# A nanobody on the strands of a DUF1573 domain

The surface this nanobody covers is made mostly of β-strands, with a few loop residues alongside, and it mixes aromatic and aliphatic side chains with polar and charged ones. It belongs to a DUF1573 domain-containing protein from a Chitinophagaceae bacterium.

Target sequence: MKRIVLVCSLFLLVQQLVAQTQVTVATDIDKLLSFTNADYDMGKIPSGKPLEYNVVIKNISKDTVVLKEVTAGCGCTTPKYRANEKIAPGKSTFITLGFNGGASGPFSKTAVISFTNGLNKPVQFKGVAVADSTAAKPVNSN

Starting nanobody (VHH) sequence: QVQLVESGGGLVQAGGSLRLSCAASGSDSTDGVWGWYRQAPGKQRELVAAIFRDDDTLYADSVKGRFTLSRDNAKNTVYLQMNSLKPEDTAVYYCNVFVRILYWGQGTQVTVSS

Predicted structure:
Amino acid sequence: MKRIVLVCSLFLLVQQLVAQTQVTVATDIDKLLSFTNADYDMGKIPSGKPLEYNVVIKNISKDTVVLKEVTAGCGCTTPKYRANEKIAPGKSTFITLGFNGGASGPFSKTAVISFTNGLNKPVQFKGVAVADSTAAKPVNSN
Amino acid sequence: QVQLVESGGGLVQAGGSLRLSCAASGSDSTDGVWGWYRQAPGKQRELVAAIFRDDDTLYADSVKGRFTLSRDNAKNTVYLQMNSLKPEDTAVYYCNVFVRILYWGQGTQVTVSS
């Protein structure tokens, strides 16, 4: 009975140390980087045309952070960014995201910004695409 | 709605200087992120410089120390001072501003002769 209790106590102490170490890993990206437009509402926009916006990223930490990759789902424009850009403490950069114009009505889209330290930031944008009644073409129309 | 008009492009000898201007007009606020981009023949459009709402700036490595981006809020205008120009700086230069969406200018040609 005493040997079993001692082994359980040592096992629990090791588990607490591992859990405490995992909790101190930088899982809270928002304490390291400040994001503007991470949850963006484009409002009412014309359908059938791509429209883009910027997510601004400021490094509020003491360490350089490296932007690796931006991935986006269906219905998004190709994300525009500088891969492997180093973001020094206190400096800002941005990425460009957008709706590709492929649907009408309400939309909601997601992208993920990846950094080198295993840090990822999901971002999203939404809006309502409406038919553009002013899109008359003057070319070769009688 | 925001309309952007670039000016100040032209032909210049290598080592020379140009100052590009991008003036905004329209009904919407221009309190946002302004950028200058360039596109050389056969190349993708690339960021040259950006200025943020807090006046922090970002430069492409190829232009650091030679180009300076500034903003005059009273005139709704940004300026790109381009010094020590090289033939590889030859491109069409575009400004943009992000307000609610990105607005783009039509571009101005910069040609640097060797």

Every complex here is a computed model, and every binding outcome is a prediction, not a measurement. Residues are numbered sequentially along each chain, without an antibody numbering scheme. Each variant is made from and compared with the reference, the best design up to that point.

## The CDR3 and CDR2 contact patches

Does F98→L make this binder stickier to the target? No, it is predicted to be far less sticky. In CDR3, F98 rests against the target's N37, Y40, Y53 and N54, whereas the leucine variant finds no reliable placement. A branched, nonpolar side chain may be a poor match for this patch of rings and amides.

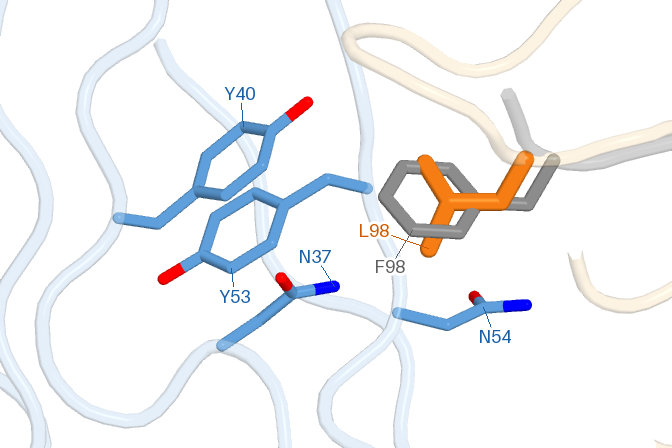
F98→L, with the old side chain in gray, the new one in orange and target N37, Y40, Y53 and N54 in blue. Dashes in these pictures mark polar contacts in a single prediction; the text follows the consensus of the predictions, so the two can differ.

In which direction does F98→W push binding? Sharply downward, in the prediction. Tryptophan keeps the position aromatic, yet the model no longer settles on a complex. Its double ring may be too large for the space beside target Y40 and Y53.

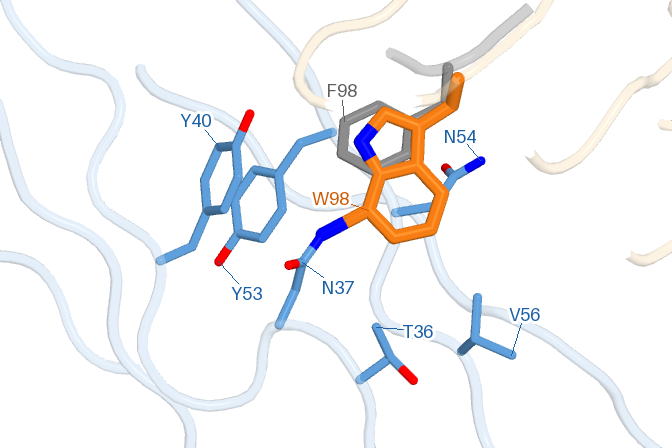
F98→W among target N37, Y40, Y53 and N54.

Is binding to the target enhanced by the D56→Y variant? No, predicted binding is greatly diminished. D56, in CDR2, lies against target K91, forms a salt bridge with it and hydrogen-bonds to the backbone of target S92. Tyrosine leaves the docking uncertain, plausibly because a bulky neutral ring cannot replace a small carboxylate.

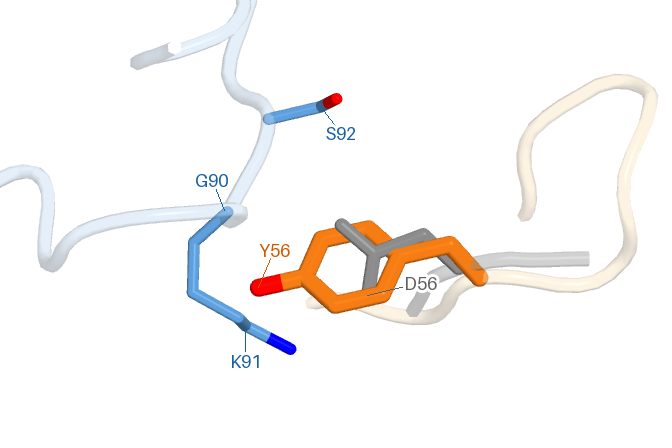
D56→Y, overlaid on the earlier pose, with target G90, K91 and S92.

Does F98→Y make the binder stickier? No, far less sticky, according to the model. A single added hydroxyl turns a defined fit against target N37, Y40, Y53 and N54 into a doubtful one. As with tryptophan, there may be too little room.

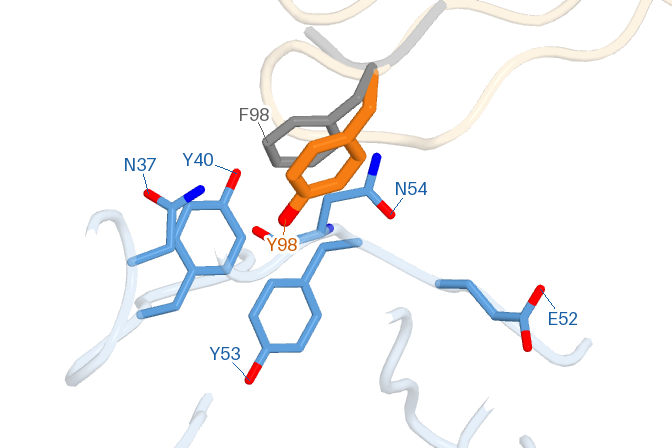
F98→Y, overlaid on the earlier pose, near target N37, Y40, Y53 and N54.

## In and around CDR1 and CDR2

In which direction does R53→S push binding? Upward, by prediction, and this variant becomes the reference. Neither arginine nor serine at this CDR2 position keeps a lasting contact with the target, so the contacts do not explain the gain.

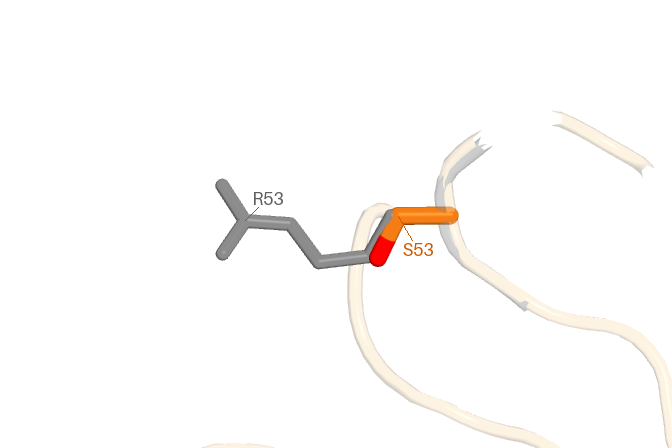
R53→S, with no target residue near enough to draw.

Is binding enhanced by the V33→F variant? Yes, modeled binding is enhanced, and F33 joins S53 in the reference. Valine, in CDR1, only grazes target N54 and V56. Phenylalanine packs against both and reaches target F94, while the binder's L102 also gains contact with N54. The ring probably fills space that valine leaves empty.

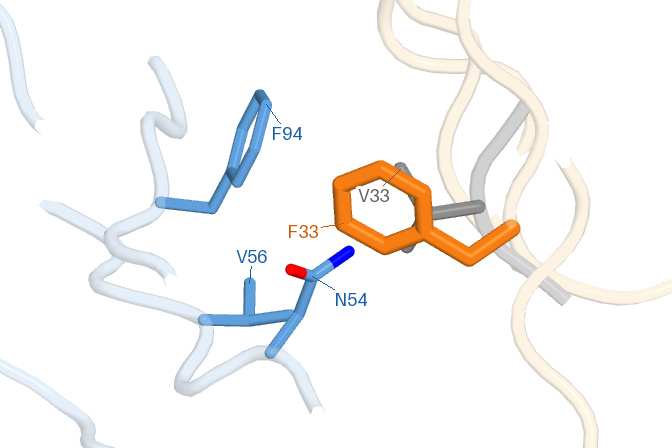
V33→F facing target N54, V56 and F94.

Does D56→L make this binder stickier to the target? No, it is expected to be much less sticky. Aspartate bonds to target K91 and the S92 backbone, but the leucine variant has no dependable binding position. Leucine branches much as aspartate does, which suggests that shape without the polar chemistry is insufficient.

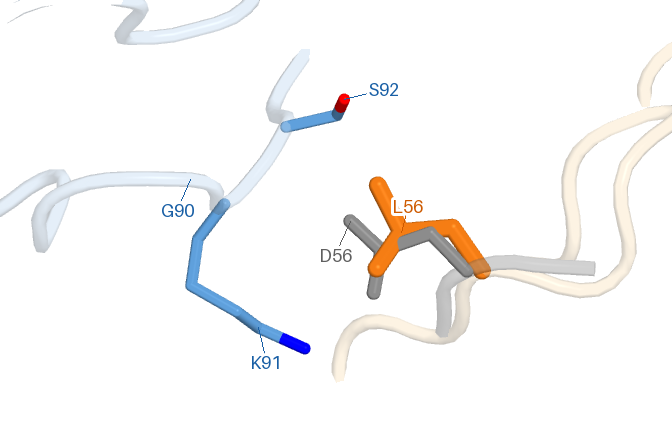
D56→L, superimposed on the earlier pose, beside target G90, K91 and S92.

Which way does L58→E push binding? Steeply downward, in the model. The binder's L58 sits against target T93 and F94, and with glutamate no convincing complex emerges. Putting a charge into this largely nonpolar contact is probably costly.

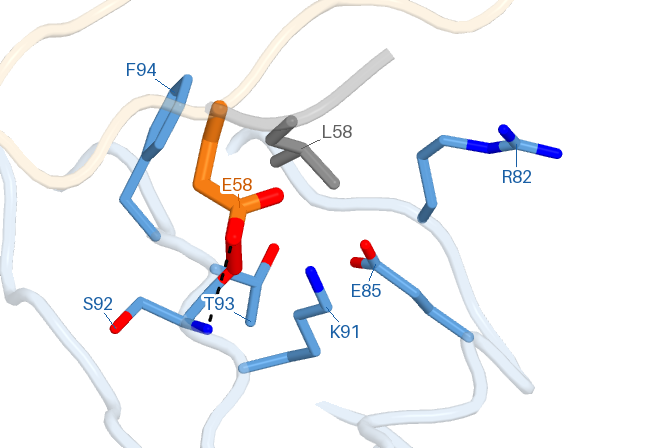
L58→E near target R82, E85, T93 and F94.

Is binding enhanced by the D56→E variant? No, it is predicted to be greatly diminished, and the binder's placement becomes unclear. Glutamate keeps the charge but adds a carbon. The bonds to target K91 and S92 therefore seem to need the carboxylate at aspartate's shorter reach.

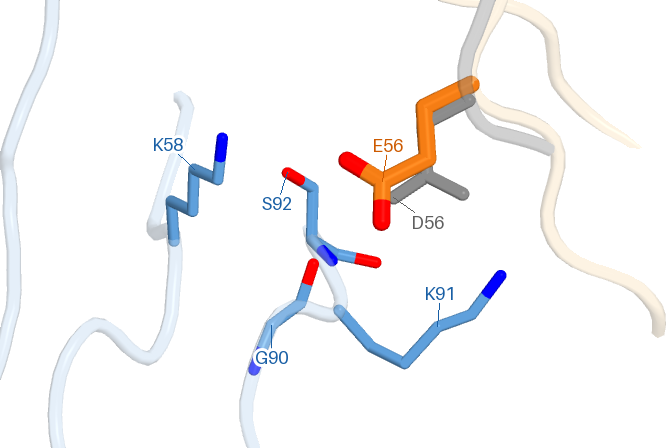
D56→E, overlaid on the earlier pose, with target K58, K91 and S92.

Does D56→S make the binder stickier? No, it is computed to be far less sticky, with no well-defined docking. Serine is small and could hydrogen-bond, but it cannot form aspartate's salt bridge with target K91. Polarity alone appears insufficient here.

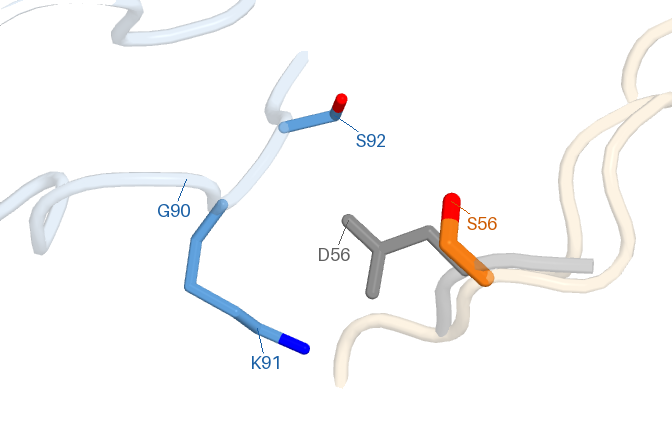
D56→S, set on the earlier pose, next to target G90, K91 and S92.

In which direction does F33→Y push binding? Nowhere; predicted binding stays about where it is, and the reference keeps F33. Tyrosine still lies against target F94 but gives up packing with N54 and V56. Elsewhere, binder D56 gains packing with target K91, and binder L102 with target Y53, which may offset the loss.

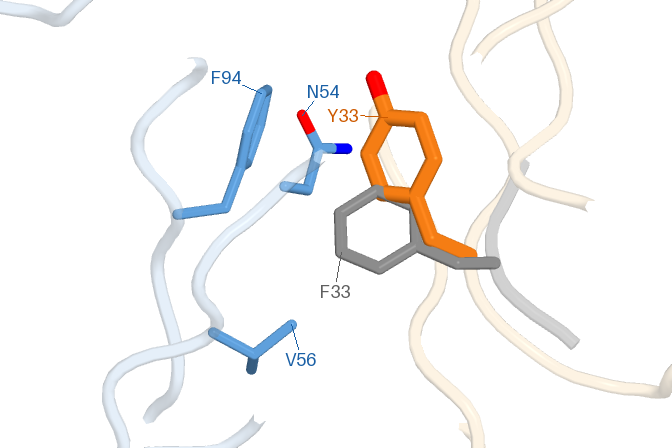
F33→Y beside target N54, V56 and F94.

## The target's Y40–M42 stretch

Is binding to the target enhanced by the R100→G variant? No, computed binding is severely diminished. In CDR3, R100 hydrogen-bonds through its own backbone to target Y40 and also bonds to the backbone of target M42. The glycine variant cannot be placed with confidence, perhaps because it lacks the long polar side chain and loosens the loop.

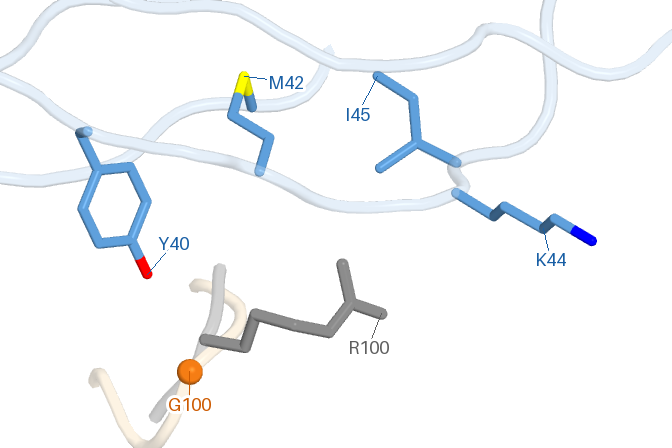
R100→G, overlaid on the earlier pose, with target Y40, M42, K44 and I45.

Does R100→I make this binder stickier? No, far less sticky, in the prediction. Isoleucine merely brushes target Y40, and the hydrogen bonds to Y40 and M42 are gone. The nanobody shifts, and its framework residue L47 loses contact with target R82. Together with glycine, this suggests that arginine's reach and hydrogen bonding help position the binder.

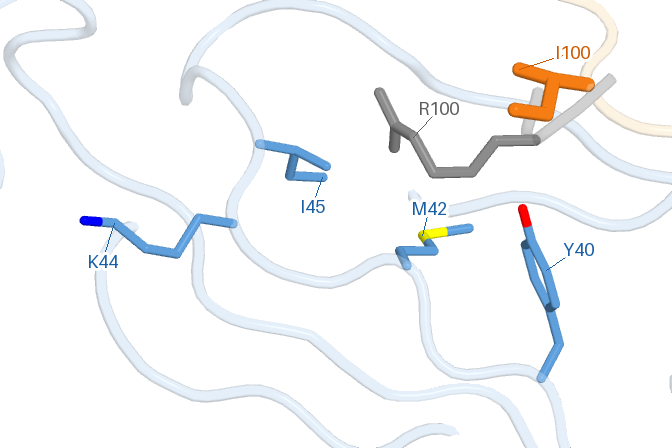
R100→I near target Y40, M42, K44 and I45.

## The strands carrying target T93 and N54

In which direction does L58→F push binding? Far downward, by prediction. Leucine fits against target T93 and F94, whereas phenylalanine leaves the arrangement of the complex in doubt. Both are hydrophobic, so size or shape is the likelier problem.

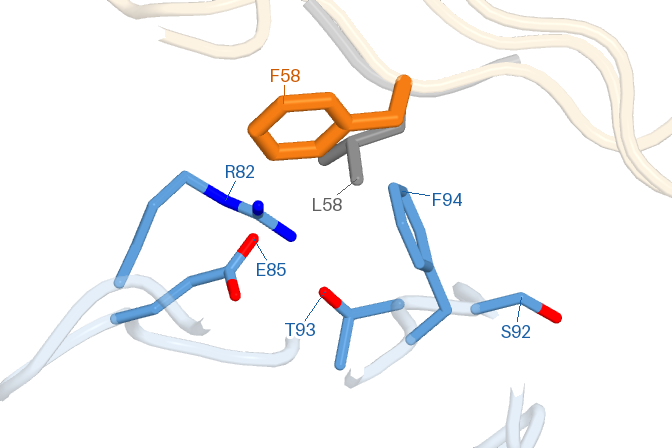
L58→F, superimposed on the earlier pose, with target R82, E85, T93 and F94.

Is binding enhanced by the F98→Q variant? Yes, predicted binding is enhanced, and Q98 is carried forward with S53 and F33. Glutamine gives up packing with target Y40, keeps it with Y53 and N54, and adds a hydrogen bond to the N54 backbone.

Other binder residues adjust. A50 meets target F94, F33 loses contact with target V56, and R100 now bonds to the backbone of target D41 instead of M42, against which it packs. Glutamine's slim, flexible amide may reach a backbone partner that leucine, tryptophan and tyrosine cannot. Those mutations were made without S53 and F33, however, so the comparison is imperfect.

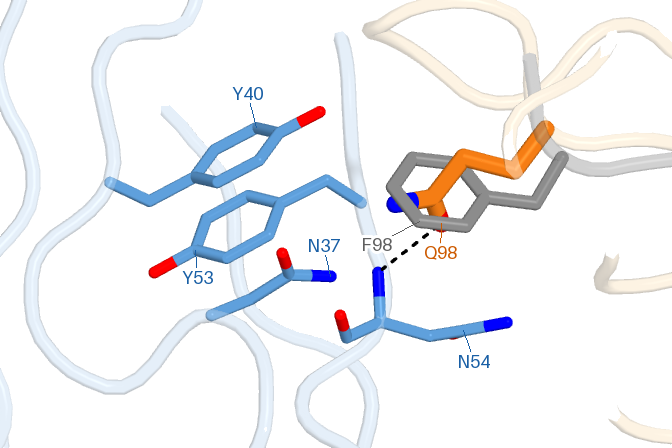
F98→Q among target N37, Y40, Y53 and N54.

Does L58→H make this binder stickier to the target? No, it is modeled as less sticky. Histidine keeps contact with target T93 and both touches and hydrogen-bonds to target E85, but it loses F94. The new polar bond apparently does not repay the lost hydrophobic packing.

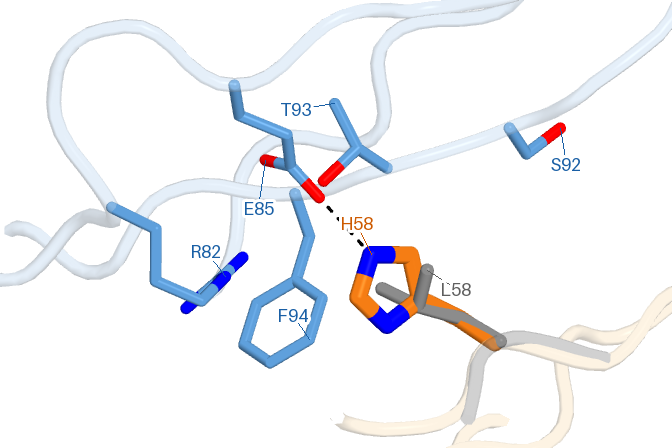
L58→H beside target E85, T93 and F94.

In which direction does L58→F push binding now that the reference carries Q98? Downward, in the prediction, though less steeply than before. The ring only skims target R82, E85, S92 and T93, in place of leucine's packing with T93 and F94. Binder D56 gains a hydrogen bond to target S92, seemingly too little to compensate.

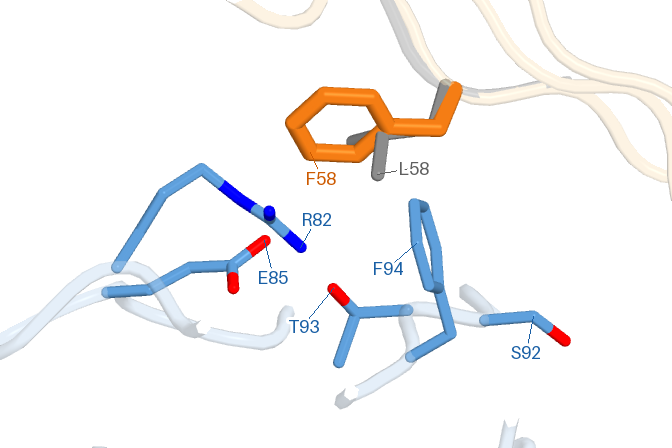
L58→F near target R82, E85, S92, T93 and F94.

## The interface as a whole

The best design combines V33→F, R53→S and F98→Q. It is predicted to bind far better than the starting nanobody, and its interface is modeled with confidence.

Final sequence: QVQLVESGGGLVQAGGSLRLSCAASGSDSTDGFWGWYRQAPGKQRELVAAIFSDDDTLYADSVKGRFTLSRDNAKNTVYLQMNSLKPEDTAVYYCNVQVRILYWGQGTQVTVSS

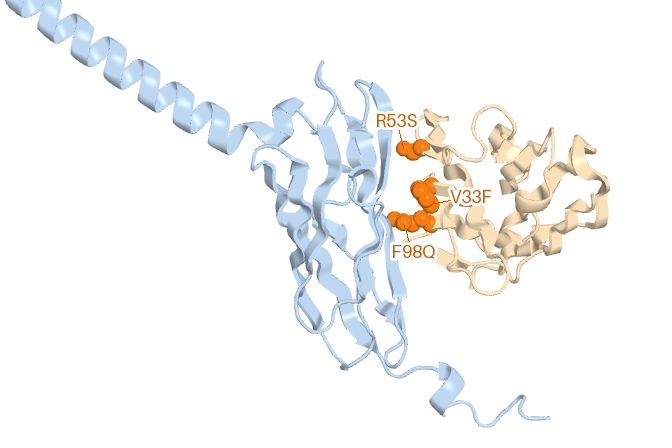
The final complex, with the target in pale blue, the binder in pale orange and the side chains from V33→F, R53→S and F98→Q as orange spheres.

What does this target want from a binder? The predictions favor a hydrophobic cluster around target F94, supplied by binder F33, L47, A50, F52 and L58. Position 33 does best with an aromatic ring, phenylalanine and tyrosine being about equal, while position 58 prefers leucine to glutamate, histidine or phenylalanine.

Around that cluster, they favor polar side chains of suitable reach: aspartate at binder position 56 for target K91 and S92, glutamine at 98 for the target's N54 backbone, and arginine at 100 for target Y40 to M42. Serine is preferred to arginine at 53, for reasons the contacts do not reveal. The model also pairs binder D31 with target Y40, D54 with target K58, T57 with target K91, I101 with target L51, and L102 backbone to backbone with target E52, though no mutation tests these.

The predictions argue against replacing D56, even with glutamate, against trading R100 for glycine or isoleucine, and against leucine or a ring larger than phenylalanine's at binder position 98.